A helix displays mostly side chains, while the edge of a strand offers backbone groups that can hydrogen-bond to another strand. This site, on a DUF4286 domain-containing protein from Bacteroidales, has both, and it mixes oily groups with polar and charged ones. The problem for the binder, a 74-residue minibinder, is to cover the oily surface without leaving polar groups short of partners.

Target sequence: MHLINTSFHAAKPIADAIIGDVRTILMPLMTGSSLFTDIVMAEILVEVDPDCKSFTLQGKADDLNKAMEWFQHEGQEFFNGLHRRYGQNVVYFTTPMRII

Starting binder sequence: MKATREIEIKGELYIGKFDLRTRIVDGEKAIIVGAFLYRPGEDEPVLMNFLELQDVDTYEEAIDYAIEQFKDHN

Modelled complex:
């Protein structure tokens, strides 16, 4: 079982729009794939940069390879849109973790 | 296109694997990158990134960008 974490670090003026897009576009796509369970979005409370907001989207996956493939294909379009619209004002990375 | 690179980050060796393709959107070229970072000999990535790059002309430039993003993360 793996926990798939995507972290987002966004300039404050665009952060709420990105949170909304994750909630209304990416999370439903993940749910509809049936590859992820326990999908949750959370804000990171430690503020390293006062001009940025940091938050995460997590989901559990039984099959890491299928989850990676989903992110590369179905998820890729969502991330492409973020990078196209915001460039360097948003940074994101997906970190697979093994549940121990 | 698939590519593999050895990447050193803070003195540690990693293997980067990259999936690249070109897409034309409204007459503009973009390079789509799926980037995966591995410890040597392991088959589970430690980091992934997914990018659409409109200001790069070649796959090699796109790979260089993705590598710098991995380095900036750490």
């Amino acid at each position: 079982m793996h926990l798939i974490n995507t972290s987002f670090h966004a300039a404050k003026p665009i952060a709420d729009a990105i949170i909304g897009d994750v909630r209304t576009i990416l999370m439903p796509l993940m749910t509809g794939s049936s590859l992820f369970t326990d999908i949750v979005m959370a804000e990171i409370l430690v503020e390293v940069d006062p001009d940025c907001k940091s938050f995460t989207l997590q989901g559990k996956a039984d099959d890491l390879n299928k989850a990676m493939e989903w992110f590369q294909h179905e998820g890729q379009e969502f991330f492409n849109g973020l990078h196209r619209r915001y460039g360097q004002n948003v940074v994101y990375f997906t970190t697979p973790m093994r549940i121990i | 296109m698939k590519a593999t690179r050895e990447i050193e980050i803070k003195g540690e060796l990693y293997i980067g694997k990259f999936d690249l393709r070109t897409r034309i959107v409204d007459g503009e070229k973009a390079i789509i990158v799926g980037a995966f970072l591995y410890r040597p000999g392991e088959d589970e990535p430690v980091l992934m990134n997914f990018l659409e790059l409109q200001d790069v002309d070649t796959y090699e430039e796109a790979i260089d960008y993705a590598i710098e993003q991995f380095k900036d993360h750490n």

All structures and changes in binding here are computed predictions, not experimental observations. Each design makes one or more swaps in the current lead, the best binder so far, and is ranked against it.

Q: What happens when the starting binder takes D19T in its second strand and H73S in a loop?

A: The design ranks worse. T19 hydrogen-bonds to target Q72 as D19 does, and S73 touches target F93 as H73 does. Losing a charge or shrinking a ring to a small hydroxyl side chain could matter, but the contacts do not settle it.

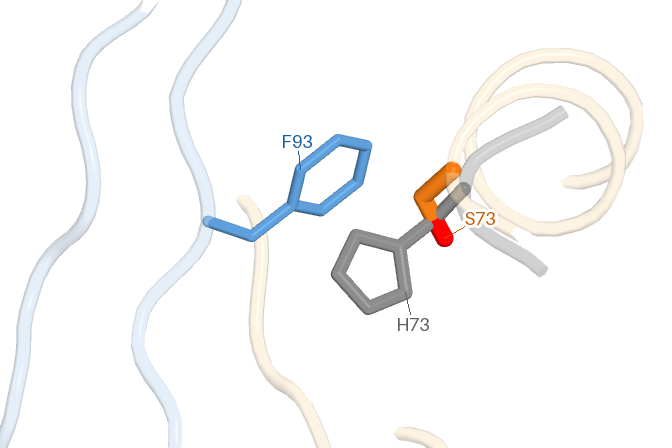
H73S beside target F93, with the old side chain gray, the new one orange and target residues blue. Here and below, any dashes link polar atoms that lie close in one sampled model; the description keeps to bonds found in a majority of the models.

Q: How does N49L, in the fourth strand, fare?

A: It ranks worse. N49 rests against target F93, and leucine reaches both F93 and Y92. An oily side chain looks well suited to these aromatic neighbors, so the contacts leave the drop unexplained.

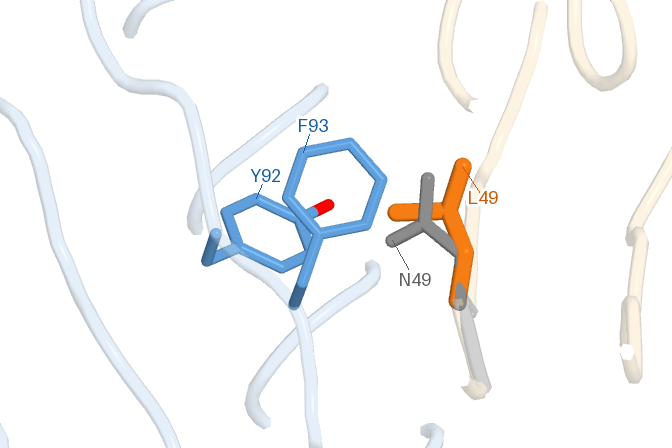
N49L with target Y92 and F93.

Q: What about G34S in the third strand, with Q69N in the first helix?

A: This pair ranks better and becomes the current lead. G34 only grazes target Q76, whereas serine hydrogen-bonds to it and lies against target Q72. N69 keeps the contact that Q69 has with target F93. A small hydroxyl meeting a glutamine amide is a plausible gain, though neither swap is tested alone.

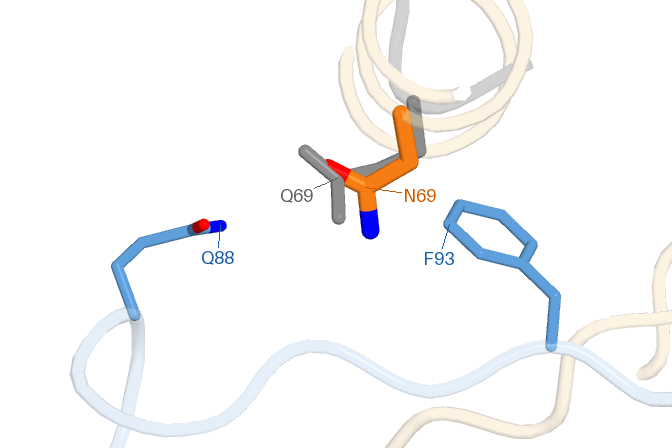
Q69N with target Q88 and F93.

Q: How do the neighboring fourth-strand swaps M48L and N49Y do?

A: They rank far worse, and the model cannot place the binder with confidence. In the current lead, M48 nestles against target M68, T94 and P96 and pairs its backbone with T94. N49 touches target F93 and hydrogen-bonds to the backbone of Y92. A branched leucine or a bulky tyrosine might upset this strand pairing.

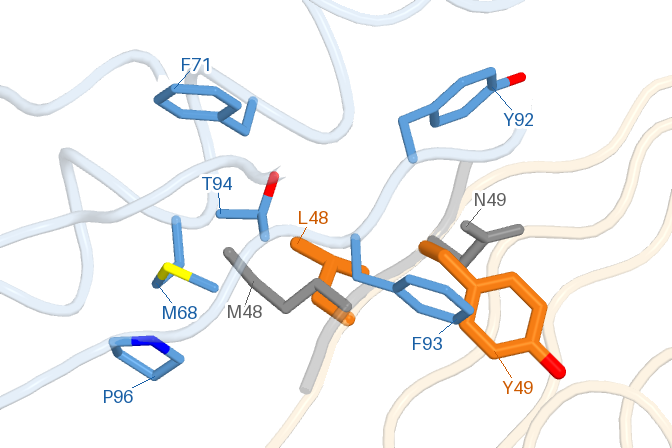
M48L and N49Y with target M68, F71, Y92, F93, T94 and P96.

Q: What comes of Q54R in a loop, together with N69E?

A: The ranking is about the same, so the current lead stays. Q54 hardly reaches target R84. Arginine lies against it, but brings positive charges close together, and those effects may cancel. E69 touches target F93 just as N69 does.

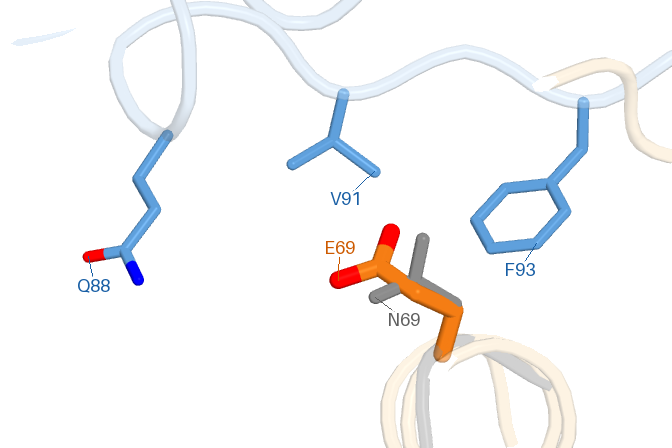
N69E with target Q88, V91 and F93.

Q: Where does F36W, in the third strand, leave the binder?

A: It ranks worse. F36 covers target M68 and Q72, while tryptophan keeps only Q72. The larger ring apparently cannot settle against the methionine, so extra size gives up an oily contact.

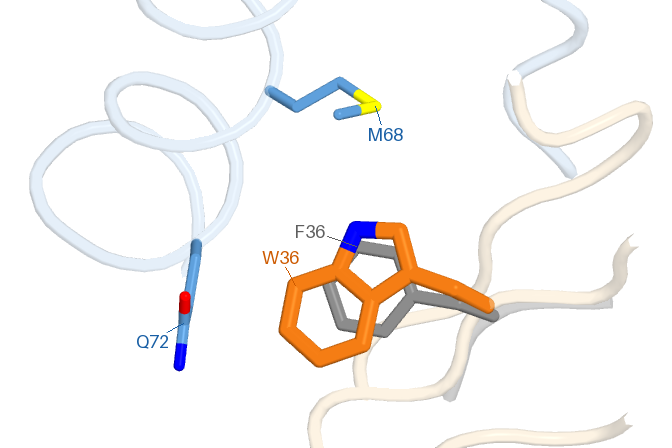
F36W with target M68 and Q72.

Q: What does adding a hydroxyl through F50Y do in the fourth strand?

A: The result ranks worse. Like F50, tyrosine sits against target F71, Q72, Q76 and F79, with a backbone hydrogen bond to Y92. Elsewhere, binder D19 loses its bond to target Q72, and binder I32 leaves target Q76 and N80. Making room for the hydroxyl may shift the neighboring strands.

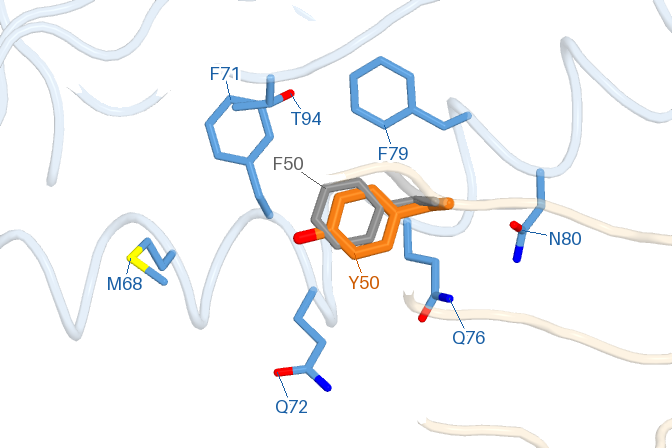
F50Y with target M68, F71, Q72, Q76, F79, N80 and T94.

Q: How does the loop swap P45L fare alongside L47E in the fourth strand?

A: Together they rank far worse. L45 keeps proline's contact with target M68 and adds P96, while E47 puts a charge against target F93, where leucine offers an oily surface. Binder E44 also loses its hydrogen bond to target H2, its contact with L64 and its salt bridge with R98. Both changes in chemistry could be costly.

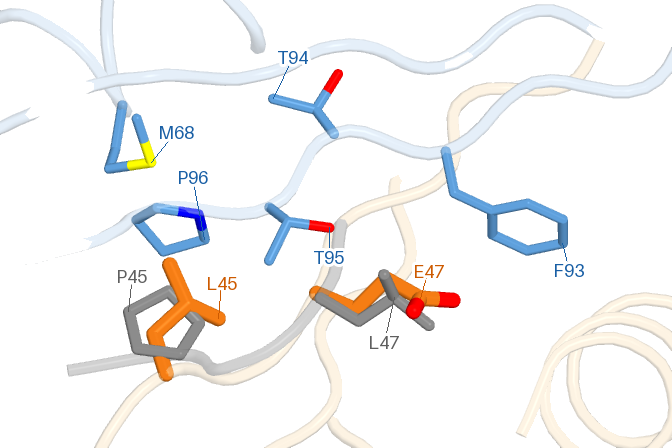
L47E and P45L with target M68, F93, T94, T95 and P96.

Q: And P45L by itself?

A: Alone, it ranks worse. Leucine again touches target M68 and P96, and binder N69 gains a hydrogen bond to target Q88, but binder E44 loses the same partners. Proline's rigid ring probably holds the loop so that E44 can reach them. The steeper fall of the previous design suggests that L47E adds its own penalty.

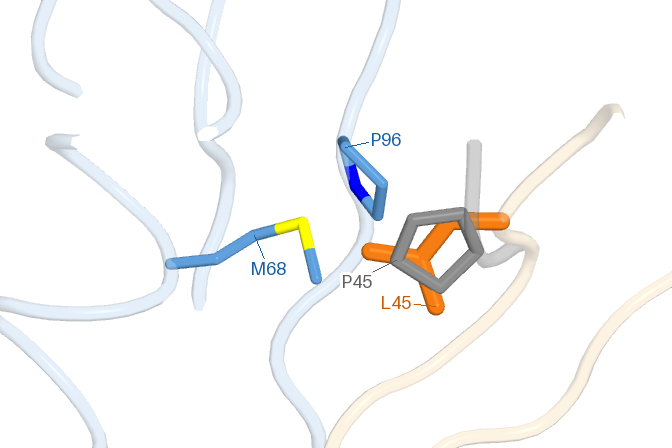
P45L with target M68 and P96.

Q: What is the effect of I32E in the third strand?

A: It ranks better, giving a new current lead. I32 lies against target Q76 and N80. Glutamate keeps the Q76 contact and hydrogen-bonds to N80, which isoleucine's side chain cannot do. That polar match seems to outweigh both the nearby negative charge of target E77 and the loss of packing between binder E52 and target R84.

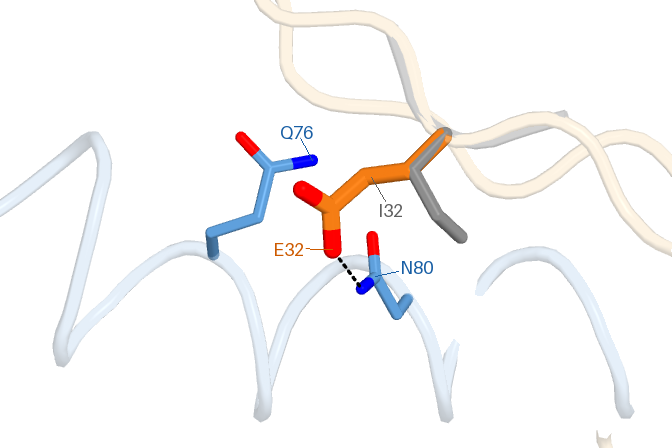
I32E with target Q76 and N80.

Q: What follows from combining E32D with L47E?

A: This design ranks far worse. The shorter aspartate scarcely reaches target Q76 and N80, and the hydrogen bond to N80 is gone. E47 again sets a charge against target F93, and binder M48 slips off target P96. Short reach and misplaced charge may both contribute.

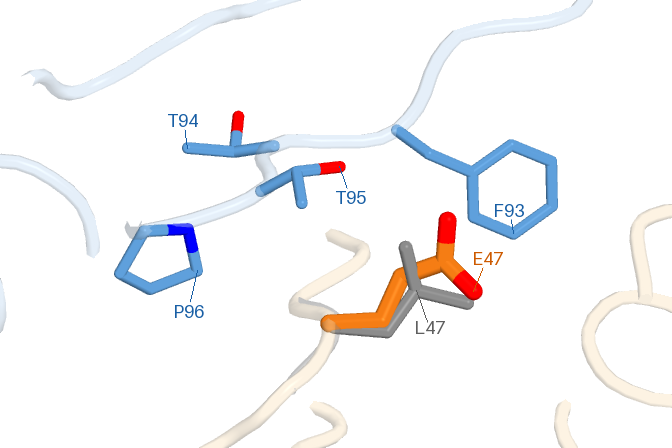
L47E with target F93, T94, T95 and P96.

Q: How does N49L do when paired with L53R, also in the fourth strand?

A: The pair ranks better and is carried forward as the current lead. L49 trades asparagine's hydrogen bond to the backbone of target Y92 for packing against Y92, and keeps F93. Position 53 only brushes target H83 with either side chain. Since N49L alone ranks worse in the starting binder, the gain may depend on R53 or on the swaps adopted since.

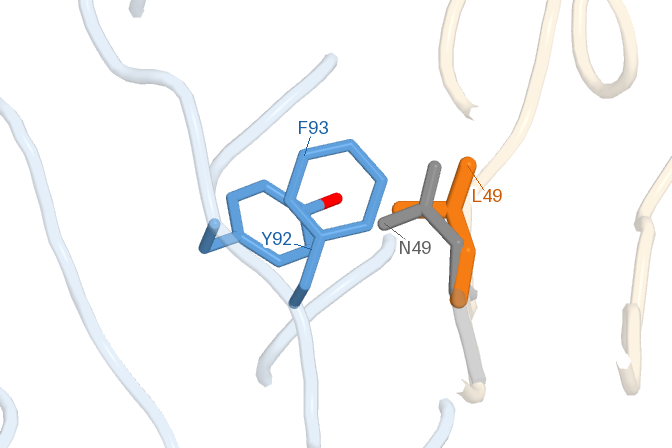
N49L with target Y92 and F93.

Q: What does F50V do?

A: It ranks far worse. Valine keeps target Q76 and the backbone bond to Y92, but loses F71, Q72 and F79. Binder M48 moves against target F71 and Q72, and binder E32 gains a bond to Q76. Meanwhile, binder V25, V33 and F36 lose their links to target R84, Q76 and M68, respectively. Taken with F50Y, this suggests a space fitted closely to a plain phenyl ring.

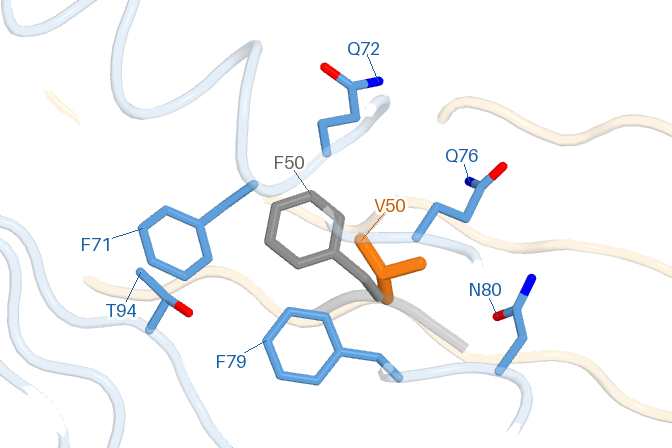
F50V with target F71, Q72, Q76, F79, N80 and T94.

Q: Where do E32I and L47F together rank?

A: Far worse than the current lead. I32 touches target Q76 and N80 without glutamate's hydrogen bond. F47 leaves target F93, which leucine contacts, and only skims T94, T95 and P96, so an aromatic residue need not find an aromatic partner. Binder V25 also loses target R84. The pair does not reveal each swap's share.

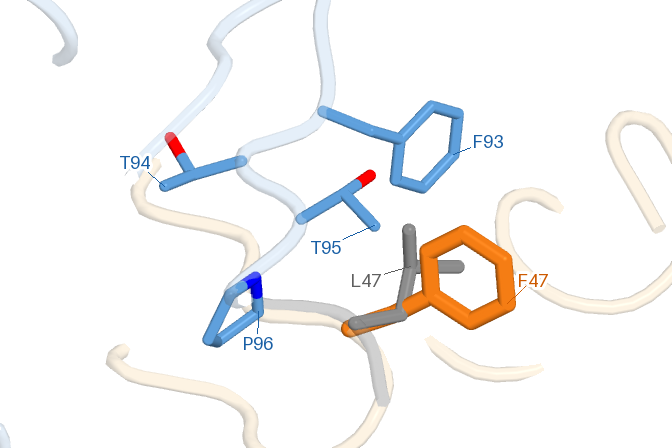
L47F with target F93, T94, T95 and P96.

Q: What about E32L with the loop swap E44I?

A: These rank far worse. L32 loses target Q76 and barely meets N80. I44 touches target L64 and P96, but cannot replace glutamate's hydrogen bond to H2 or salt bridge with R98. Among other shifts, binder F36 leaves target M68 and binder M48 leaves target P96. Stripping polar partners from both spots is a likely cause.

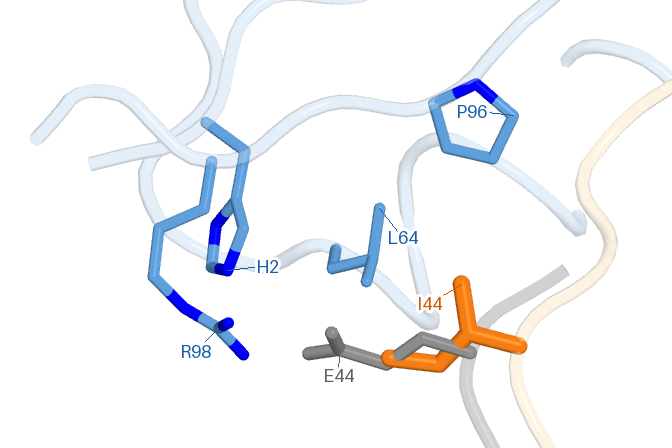
E44I with target H2, L64, P96 and R98.

Q: How does R23K, in the second strand, compare?

A: It ranks about level, and the current lead is kept. Lysine preserves arginine's salt bridge with target E77, although binder Q54 loses contact with target R84. Either positive side chain appears to serve.

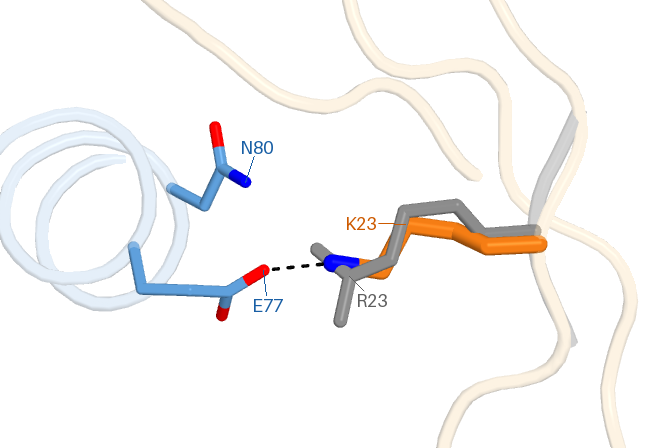
R23K with target E77 and N80.

Q: What happens with M48Q plus Y65F in the first helix?

A: The design ranks far worse, with no reliable binding arrangement predicted. Glutamine brings a polar amide where methionine meets target M68, T94 and P96. Phenylalanine lacks the hydroxyl of Y65, which in the current lead hydrogen-bonds to target H83 and rests against it. Either loss could be responsible.

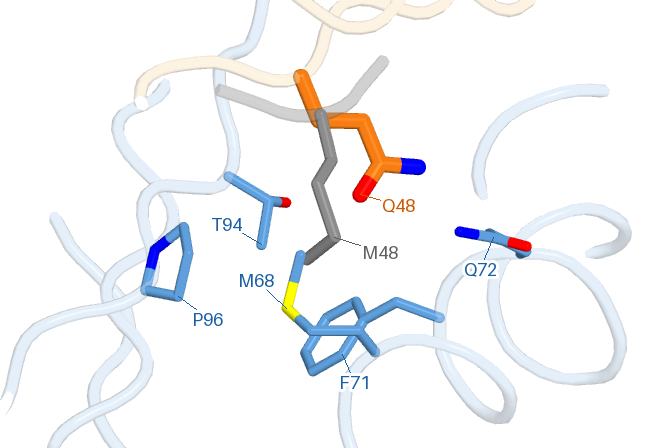
M48Q with target M68, F71, Q72, T94 and P96.

Q: How does E32D fare with E52R in the fourth strand?

A: The combination ranks far worse. This time D32 keeps glutamate's contacts, including the bond to target N80. R52 still touches N80 and gains a backbone bond to it, but the charge reversal removes the salt bridge with target R84. Binder D26 pairs with R84 instead, while binder L49 and L51 lose target Y92 and H83, respectively. The reversal is a reasonable suspect, though it is not isolated.

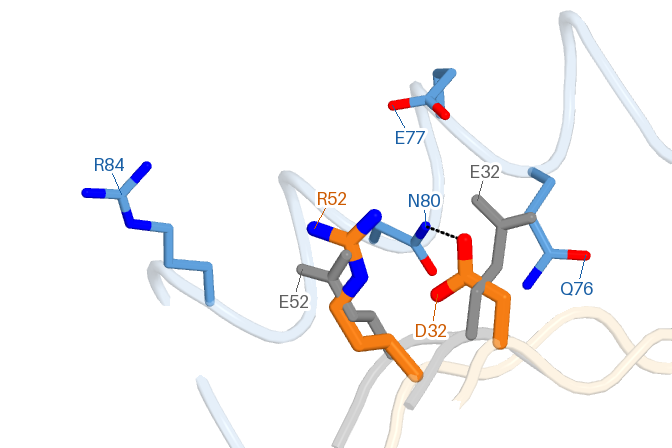
E32D and E52R with target Q76, E77, N80 and R84.

Q: What does E32I do on its own?

A: It ranks far worse. Isoleucine still lies against target Q76 and N80, but forms no hydrogen bond to N80. Escaping the like charge of target E77 evidently does not compensate. This agrees with the earlier I32E result, and could by itself account for the fall seen with E32I and L47F.

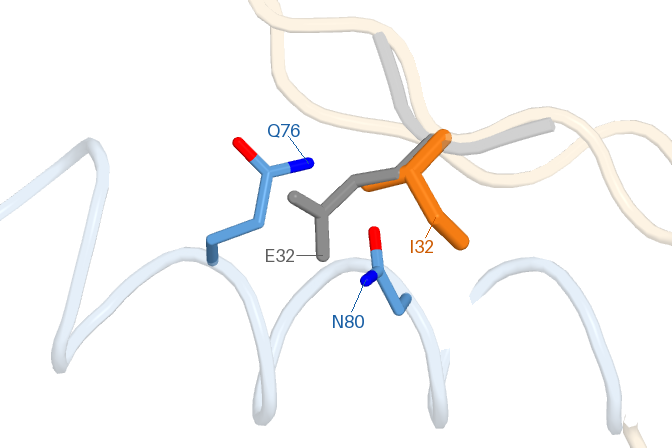
E32I with target Q76 and N80.

The best design overall is the one reached with N49L and L53R, which also carries I32E, G34S and Q69N. It ranks far better than the starting binder, and its interface is predicted with confidence.

Final binder sequence: MKATREIEIKGELYIGKFDLRTRIVDGEKAIEVSAFLYRPGEDEPVLMLFLERQDVDTYEEAIDYAIENFKDHN

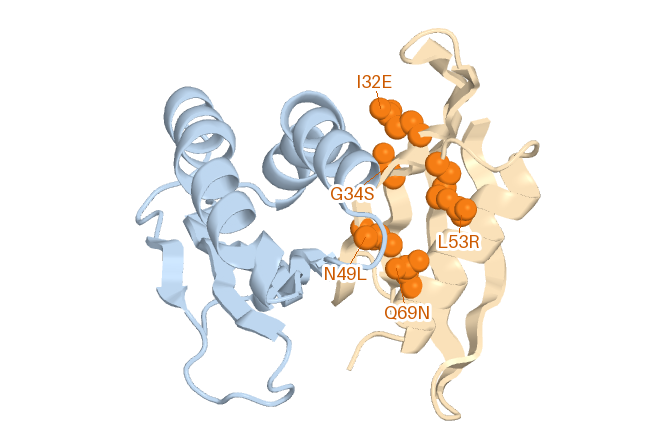
The final complex, with the target pale blue, the binder pale orange and side chains that differ from the start as orange spheres.

The predictions favor a binder whose fourth strand pairs with the target backbone at Y92 and T94 and lays nonpolar side chains across the site. Binder F50 fills the space by target F71 and F79, and binder F36 covers target M68. Binder M48 and L47 are best retained, though they are only changed alongside other swaps. Leucine at 49 suits target Y92 and F93 in the final context.

Around this core, the predictions favor matched polar groups. Binder E32 reaches target N80, and binder S34 meets target Q76. Acidic binder residues at 44 and 52 face target R98 and R84, with P45 probably steadying the loop, while arginine or lysine at 23 pairs with target E77. They disfavor a larger ring at 36, a smaller or hydroxylated side chain at 50, leucine at 45 and an oily residue at 32. On less direct evidence, they also disfavor a charge at 47 and loss of the acids at 44 and 52.